# Shaping an antibody against an archaeal 4VR protein

The target is a 4-vinyl reductase (4VR) domain-containing protein from an archaeon, possibly just one domain of it.

Target sequence: MSKAVINILKENEARFGIEGQKAVNDALIKTGYDMGRQIAKNVEIPSDVSDVEIMSFLGTIINTQSWTSIEAPKIDNMDACSFKILWCPLQDVYSAFDCRVQRYLVQGIINYFREHVLSSDFQVEFKSTIPSGAEVCQFVIERKKPGESEDKWEVYSKLLERKALKRLKERKNID

Starting antibody Fv: VH: QVQLVQSGAEVKKPGASVKVSCETSGYTDTKYHVSWVRQAPGHGLEWMGWIFPSDGETNYAQKLQGRVTMTTDTSTSTAYMELRSLRSDDTAVYYCARSRSARQGFDYWGQGTLVTVSS VL: DIQMTQSPSSVSASVGDRVTITCRASQGIGDNLAWFQHKPGKAPKLLIYAASRLHSGVPSRFSGSGSGTDFTLTISSLQPEDFATYYCQQSTYSSSTFGQGTRLEIK

Structure prediction before any mutation:
């Protein structure tokens, strides 16, 4: 399924440039938001869990639904939890840029929880990915610092999107 | 500056309905919950529910389920709380308050609206 | 539902005194607790959220502590403007409850 989504994203980028890219990203965020709503309504969240424990649980659900092989979540401290993805079914077909699809789905889920469930904002950072040459994918879900307006992943995702458009333009010029 | 301004006091008979308004200003209302809290004379505070203006999603206190409806009009930045089938023990001051999420504190409150239910 | 029980129901104290108000939850709520000050004729005012975090603009003489089921609000040096009723509140995604209140009277 992720292969189909990345092909749709790339086709929209090729035909419509930045507007096509934005349309697919917005749809992924909306899909993630609706997934977050379903999780919150269907799962009874205990009254005594912390925000980081909620995010750890959420990370486990997301990775289980993605058919990835993961280690159990590690709560690093009151502000962060981390995961390792030991094997990904798309690791041999994805480029480093293609992991951005999962990023936008996850962002949507986090947006719902931030708005309705959590007491603070959290962000996701991929420390390493198998498509980029690492032995494992490793990511961290961490509390945003006071005053931090954009998350680290959003800034990085915008950079990757600009690079993708630039490479598409360069490929047309070479051919 | 953040403001929540509520409609004026109301007197109602048992069995009627009341709709209290809460006009918000000084912030982006689509990013905050609006909760409703009431206080009967001689009693403490009682949470009634919340609404998220961006999509109209609501959660109501179980005690009030079926009698309360919360809505918003984003074009006027106004939240509404309607309580139906009024009883004398619904006499209270009704407050709206905002929060970033259902689990964060209520940092700004409306001035309160007295609703009196008497025969 | 989670019941919140405050004690004492009222307290009389002098300016400069240290005052402690307690709140007990009927089951564990982690640190999901807020404290409010409510004066007659005014809207409630947020003091503390997440059990111990001071809300912006609240004097540092107010502090909160506790986790799980037992929580306290402390006023380290009571001022004349602190005469009010104080409420604790727990919140979850689907519900919220307040304590019954503690009235603080200045001698």
């Amino acid at each position: 399924m992720s292969k189909a989504v990345i092909n749709i994203l790339k086709e929209n980028e090729a035909r419509f440039g930045i507007e096509g890219q934005k349309a697919v990203n917005d749809a992924l965020i909306k899909t993630g938001y609706d997934m977050g709503r379903q999780i919150a309504k269907n799962v009874e969240i205990p009254s005594d869990v912390s925000d980081v424990e909620i995010m750890s649980f959420l990370g486990t659900i997301i990775n289980t639904q993605s058919w990835t092989s993961i280690e159990a979540p590690k709560i690093d401290n009151m502000d962060a939890c981390s995961f390792k993805i030991l094997w990904c079914p798309l690791q041999d077909v994805y480029s480093a840029f293609d992991c951005r699809v999962q990023r936008y789905l996850v962002q949507g889920i986090i947006n719902y929880f931030r708005e309705h469930v959590l007491s603070s904002d959290f962000q996701v950072e991929f420390k390493s990915t198998i498509p980029s040459g690492a032995e494992v994918c490793q990511f961290v879900i961490e509390r945003k610092k006071p005053g931090e307006s954009e998350d680290k992943w959003e800034v990085y995702s915008k950079l990757l999107e600009r690079k993708a458009l630039k490479r598409l333009k360069e490929r047309k010029n070479i051919d | 500056q953040v403001q929540l301004v509520q409609s004026g006091a109301e007197v109602k008979k048992p069995g009627a309905s009341v709709k209290v308004s809460c006009e918000t200003s000084g912030y982006t209302d689509t990013k905050y919950h609006v909760s409703w809290v009431r206080q009967a004379p001689g009693h403490g505070l009682e949470w009634m529910g919340w609404i998220f203006p961006s999509d109209g999603e609501t959660n109501y206190a179980q005690k009030l389920q079926g009698r309360v409806t919360m809505t918003t009009d984003t074009s006027t930045s106004t939240a509404y709380m309607e309580l139906r089938s009024l009883r004398s023990d619904d006499t209270a001051v009704y407050y709206c308050a905002r929060s970033r999420s259902a689990r964060q504190g209520f940092d700004y409150w409306g001035q309160g609206t007295l609703v009196t239910v008497s025969s | 539902d989670i019941q919140m029980t405050q004690s004492p129901s009222s307290v009389s104290a002098s300016v400069g005194d240290r005052v402690t108000i307690t709140c007990r939850a009927s089951q564990g709520i982690g640190d999901n607790l807020a404290w409010f000050q409510h004066k007659p004729g005014k809207a409630p005012k947020l003091l503390i959220y997440a059990a111990s975090r001071l809300h912006s603009g609240v004097p540092s003489r107010f502090s909160g502590s506790g986790s799980g089921t037992d929580f306290t609000l402390t006023i380290s040096s009571l001022q004349p403007e602190d005469f009010a009723t104080y409420y604790c509140q727990q919140s979850t995604y689907s519900s919220s409850t307040f304590g019954q209140g503690t009235r603080l009277e200045i001698k």

The site combines helical surface with two loops, E44–S50 and L118–S119. Antibody residues are marked VH or VL and numbered sequentially along each chain; unmarked residues are the target's. All structures, and all verdicts on whether binding rises, falls or holds, come from computation rather than measurement.

Each variant is made from, and compared with, the parent sequence, meaning the best design so far. The starting antibody has no reliably modelled pose.

## 1. VL Y93K

Does VL Y93K enhance binding? No, predicted binding is diminished. The swap replaces an aromatic ring in CDR-L3 with a flexible, positive chain. Neither design docks convincingly, so contacts cannot explain the drop.

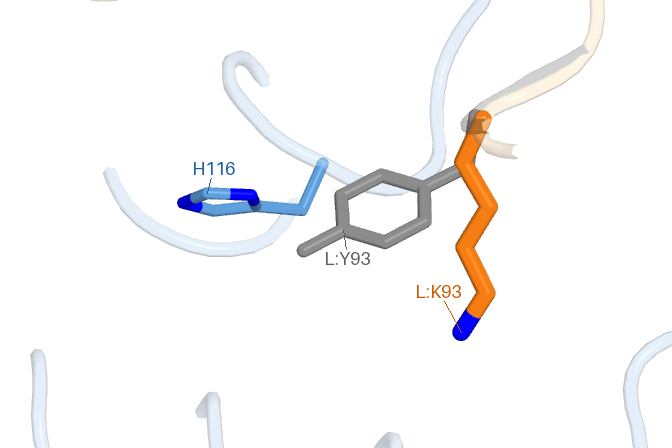
VL Y93K near H116, with the parent laid onto the variant's pose; close-ups show old side chains in gray, new ones in orange and target residues in blue. These views use one predicted model apiece and draw its polar contacts as dashes; the description keeps to bonds found in a majority of the models.

## 2. VH F52K, VL I29V and VL G30N

Do VH F52K, VL I29V and VL G30N together weaken binding? Yes, the prediction says they do. CDR-H2 trades a ring for a charge, while CDR-L1 loses a methyl group and gains an amide. The pose remains uncertain, and no single swap can be blamed.

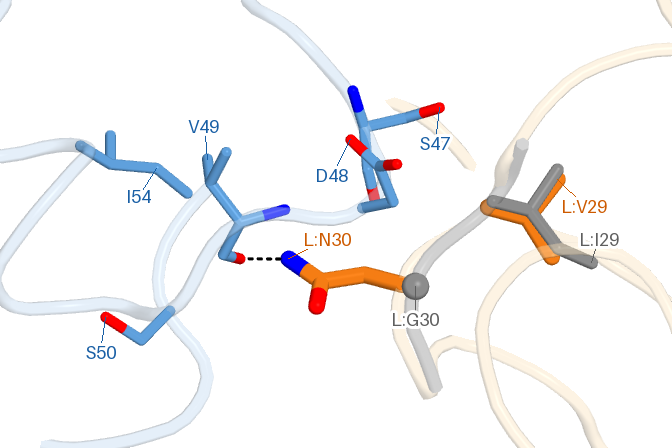
VL G30N and VL I29V near S47–S50 and I54, with the parent laid onto the variant's pose.

## 3. VL G30L

What is the binding outcome of VL G30L? A predicted improvement. A credible pose now emerges, with the CDR-L1 leucine resting against D48, V49 and S50. Glycine has no side chain to offer, so the added hydrophobic surface probably helps seat the antibody on this loop. The variant becomes the parent sequence.

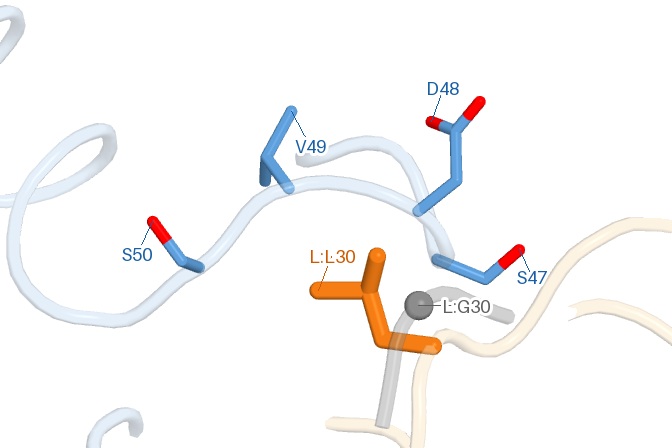
VL G30L beside S47, D48, V49 and S50.

## 4. VH F52P

Does VH F52P leave binding unchanged? No, computed binding falls sharply. The CDR-H2 phenylalanine lies against E115 and H116, whereas the proline variant has no dependable pose. Proline removes that broad aromatic face and restricts the backbone, and either effect could matter.

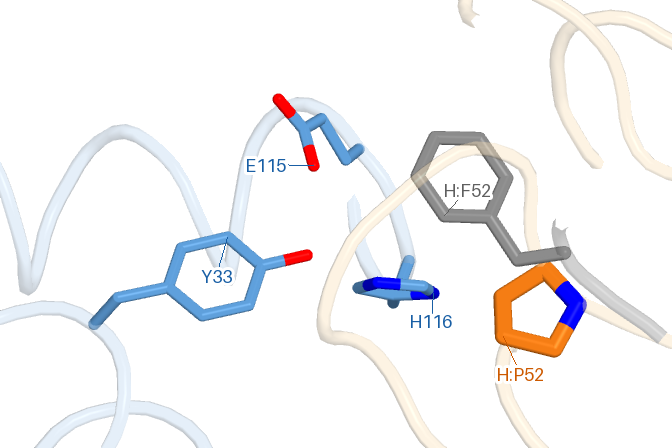
VH F52P near Y33, E115 and H116, with the variant laid onto the parent's pose.

## 5. VL N32I

Does VL N32I outperform the parent sequence? No, it is predicted to bind far less well. The CDR-L1 asparagine only grazes S47, yet with isoleucine the pose becomes uncertain. So faint a contact does not explain the loss; perhaps the branched, nonpolar side chain disturbs the antibody's own loop.

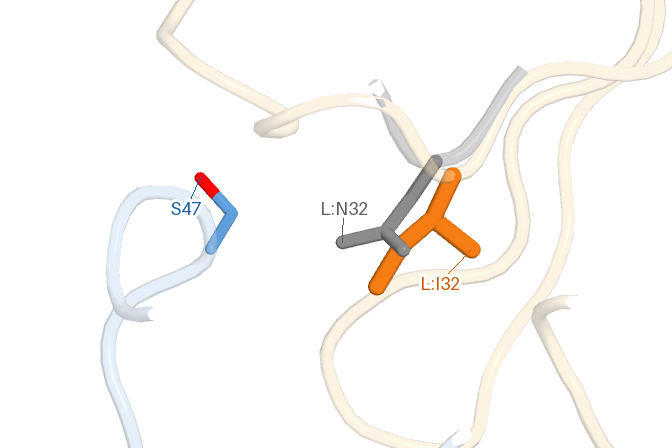
VL N32I near S47, with the variant laid onto the parent's pose.

## 6. VL T92D

Is binding enhanced by VL T92D? Yes, according to the prediction. In CDR-L3, threonine brushes S47, and aspartate brushes both P46 and S47. The new charge forms no salt bridge with the target, so the reason for the gain is unclear. This swap is kept.

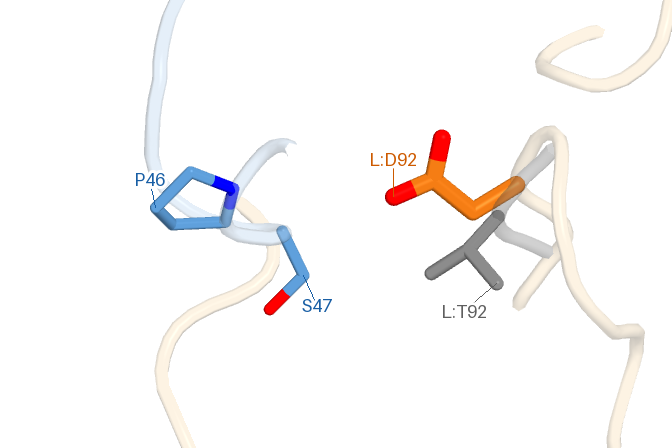
VL T92D beside P46 and S47.

## 7. VH A102S and VL Y93M

Do VH A102S and VL Y93M weaken binding? Yes, the predicted loss is large. In the parent, VH A102 in CDR-H3 makes only glancing contact with H116. VL Y93 nestles against A40, K41, Y112, H116 and V117 and hydrogen-bonds to Y112. The variant cannot be placed with confidence. Methionine lacks both ring and hydroxyl, making it the likelier cause, though the swaps are not separated.

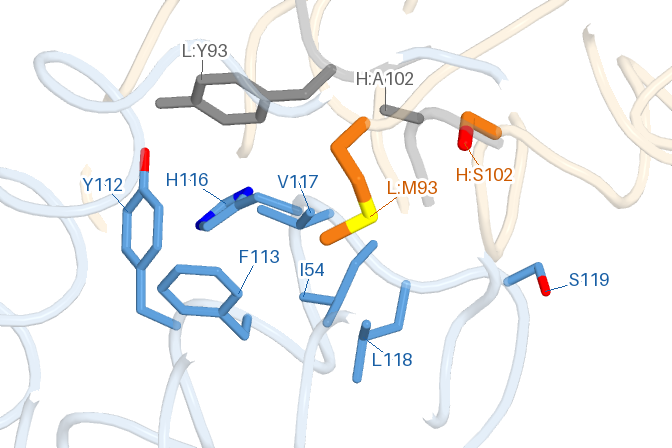
VL Y93M and VH A102S near Y112 and H116–S119, with the variant laid onto the parent's pose.

## 8. VH S101W and VL S94N

What do VH S101W and VL S94N do to binding? They improve it in the model. The CDR-H3 serine's hydrogen bond to the L118 backbone gives way to tryptophan lying across S119, S120 and D121. VL 94, in CDR-L3, makes no lasting target contact either way.

Nearby, VH A102 gains contact with V117 and a backbone-to-backbone hydrogen bond with L118. VH R103 loses its salt bridge to D51, and VH Q104 lets go of S119. The new packing plausibly outweighs these losses, but neither swap is tested alone. Both carry forward.

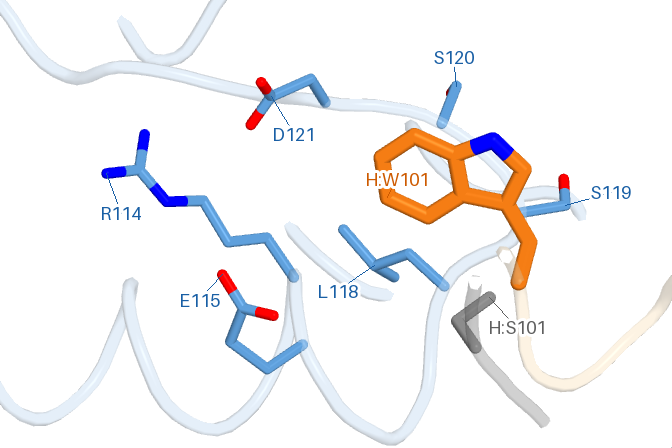
VH S101W beside R114, E115 and L118–D121.

## 9. VL Y93E

Does binding stay the same with VL Y93E? No, it is predicted to drop steeply. Tyrosine contacts A40, Y112, H116 and V117 and hydrogen-bonds to Y112; glutamate leaves no trustworthy pose. This lone swap suggests that the partly hydrophobic niche suits a neutral ring better than a flexible, charged chain.

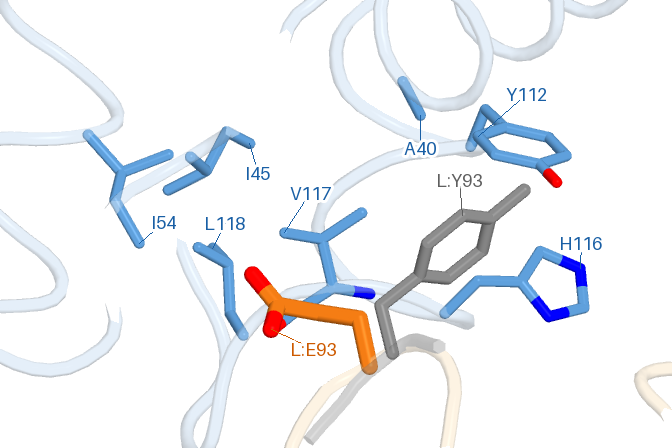
VL Y93E near A40, Y112, H116 and V117, with the variant laid onto the parent's pose.

## 10. VH P53M, VH W101T and VL Q27W

Does the variant with VH P53M, VH W101T and VL Q27W outperform the parent sequence? Yes, its computed binding is stronger. Threonine at VH 101 gives up tryptophan's contacts with S119–D121, sits against E115 and H116, and restores the hydrogen bond to the L118 backbone. In CDR-L1, glutamine merely skims S47, while tryptophan both rests on and hydrogen-bonds to D48. VH 53, in CDR-H2, has no persistent target contact before or after.

VH D55 exchanges hydrogen bonds to Y33 and H116 for a salt bridge to R37, and VH E57 loses contact with H116. VH A102 and VH Q104 gain hydrogen bonds to the backbones of H116 and S119, respectively. The gain may reflect a better fit on both sides of the site. All three swaps are kept and share the credit.

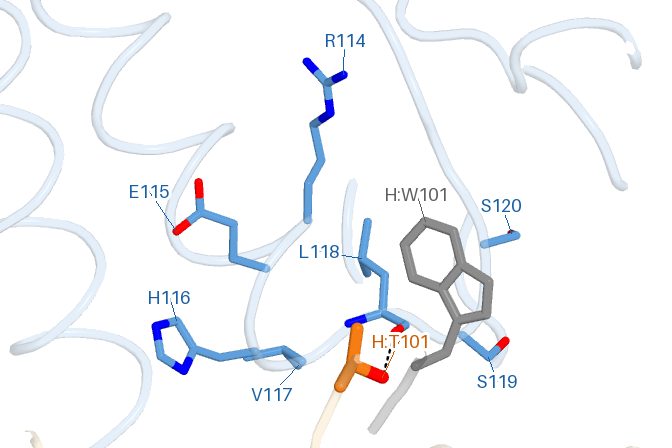
VH W101T beside the stretch from R114 to S120.

## 11. VH A102N and VL Y93W

Is binding enhanced by VH A102N with VL Y93W? No, modelled binding is diminished. The pose shifts, and tryptophan meets E53, S56 and F57, away from the tyrosine's niche around Y112. VH 102 trades its backbone bond with H116 for hydrogen bonds to E71 and A72. VH K31 leaves E115, and VH R103 loses its bonds to the P46 and V49 backbones. Either larger side chain could be a poor fit for the earlier pose.

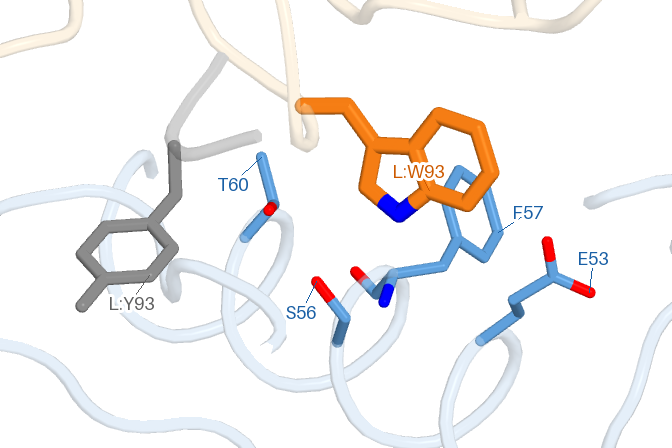
VL Y93W near E53, S56, F57 and T60, with the parent laid onto the variant's pose.

## 12. VL S91G

Does VL S91G weaken binding? No, predicted binding looks unaffected. Neither residue at this CDR-L3 position consistently touches the target, which may explain why the hydroxyl is dispensable. The parent sequence keeps its serine.

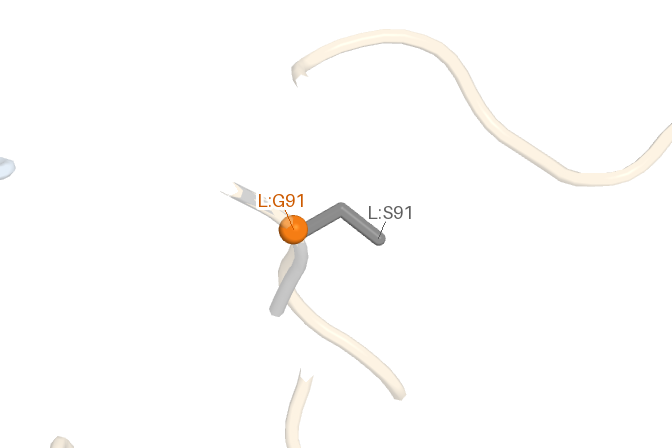
VL S91G, with no target residue close enough to draw.

## 13. VL G28N and VL D92F

What is the binding outcome of VL G28N with VL D92F? A predicted reduction. The CDR-L1 glycine uses its backbone to hydrogen-bond with S47 and D48, and VL D92 lightly touches I45–S47. The variant docks differently: asparagine grazes N42, V43 and F57, while phenylalanine lies on F57, T60 and I61, its backbone bonding to T60. This hydrophobic contact apparently fails to make up for the lost arrangement, though either swap could drive the move.

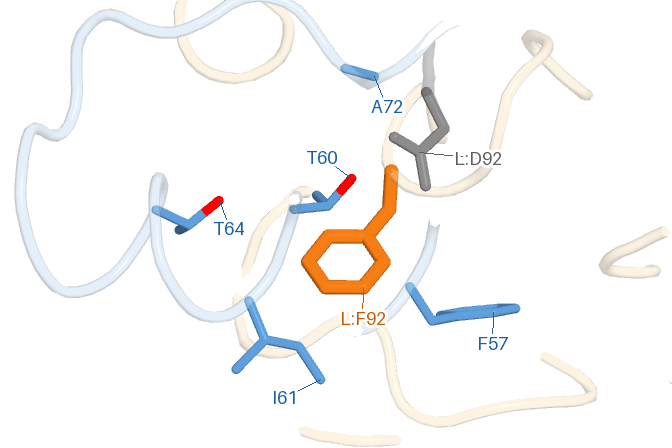
VL D92F near F57, T60, I61, T64 and A72, with the parent laid onto the variant's pose.

## 14. VH D55I and VL L30W

Do VH D55I and VL L30W leave binding unchanged? No, expected binding falls a long way, and no convincing pose remains. Isoleucine cannot replace the CDR-H2 aspartate's salt bridge to R37, and tryptophan may be too bulky where leucine fits against D48–S50. Their separate effects are unknown.

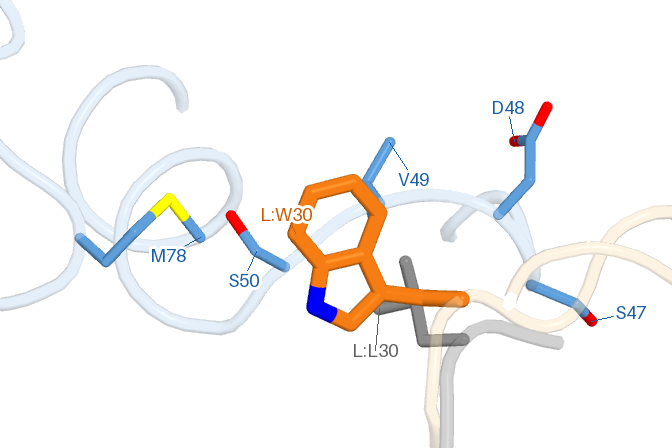
VL L30W near S47–S50 and M78.

## 15. VH E57W and VL G28N

Does VH E57W with VL G28N outperform the parent sequence? No, it falls far short in the prediction. The CDR-H2 glutamate forms salt bridges with R37 and K41 and a hydrogen bond with Y112, while the VL G28 backbone holds S47 and D48. The variant has no reliable pose. Tryptophan removes the complementary charge, and asparagine may hinder the close approach that glycine allows; both could contribute.

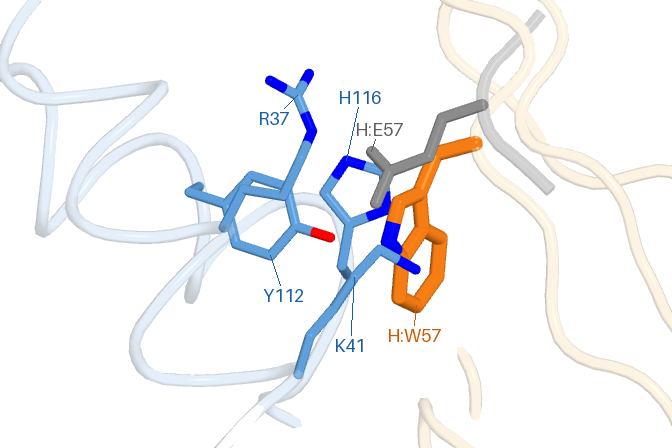
VH E57W near R37, K41, Y112 and H116, with the variant laid onto the parent's pose.

## The resulting design

Variant 10 is the best overall. Relative to the start, it carries VH P53M and S101T, and VL Q27W, G30L, T92D and S94N. It is predicted to bind far better than the starting antibody, with moderate confidence in the modelled interface.

Final sequence: VH: QVQLVQSGAEVKKPGASVKVSCETSGYTDTKYHVSWVRQAPGHGLEWMGWIFMSDGETNYAQKLQGRVTMTTDTSTSTAYMELRSLRSDDTAVYYCARSRTARQGFDYWGQGTLVTVSS VL: DIQMTQSPSSVSASVGDRVTITCRASWGILDNLAWFQHKPGKAPKLLIYAASRLHSGVPSRFSGSGSGTDFTLTISSLQPEDFATYYCQQSDYNSSTFGQGTRLEIK

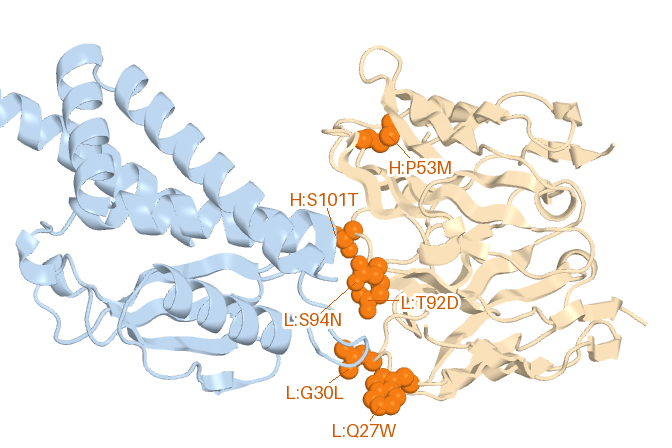
The final complex, with the target pale blue, the antibody pale orange and side chains that differ from the start as orange spheres.

## What this target wants

The predictions favor aromatic side chains around H116: VH H33, W50 and F52, and VL Y93, which also hydrogen-bonds to Y112. Every variant replacing VL Y93 or VH F52 fares worse, although several carry other swaps too.

Along S47–S50, the favored arrangement is a medium-sized hydrophobic residue, leucine, at VL 30, beside glycine at VL 28 and tryptophan at VL 27. Only the leucine's benefit is isolated. Aspartate is preferred to threonine at VL 92, for reasons the contacts leave open.

The best model pairs VH D55 and E57 with the positive R37 and K41, and VH K31 with the negative E115. CDR-H3, with a small hydroxyl-bearing residue at VH 101 followed by alanine, arginine and glutamine, hydrogen-bonds to the target's backbone.

The predictions argue against a charge at VL 93, proline at VH 52 and isoleucine at VL 32. More tentatively, because the evidence comes from combined swaps, they discourage removing the CDR-H2 acids, enlarging VL G28 or VH A102, and placing bulky rings at VL 30 or VL 92.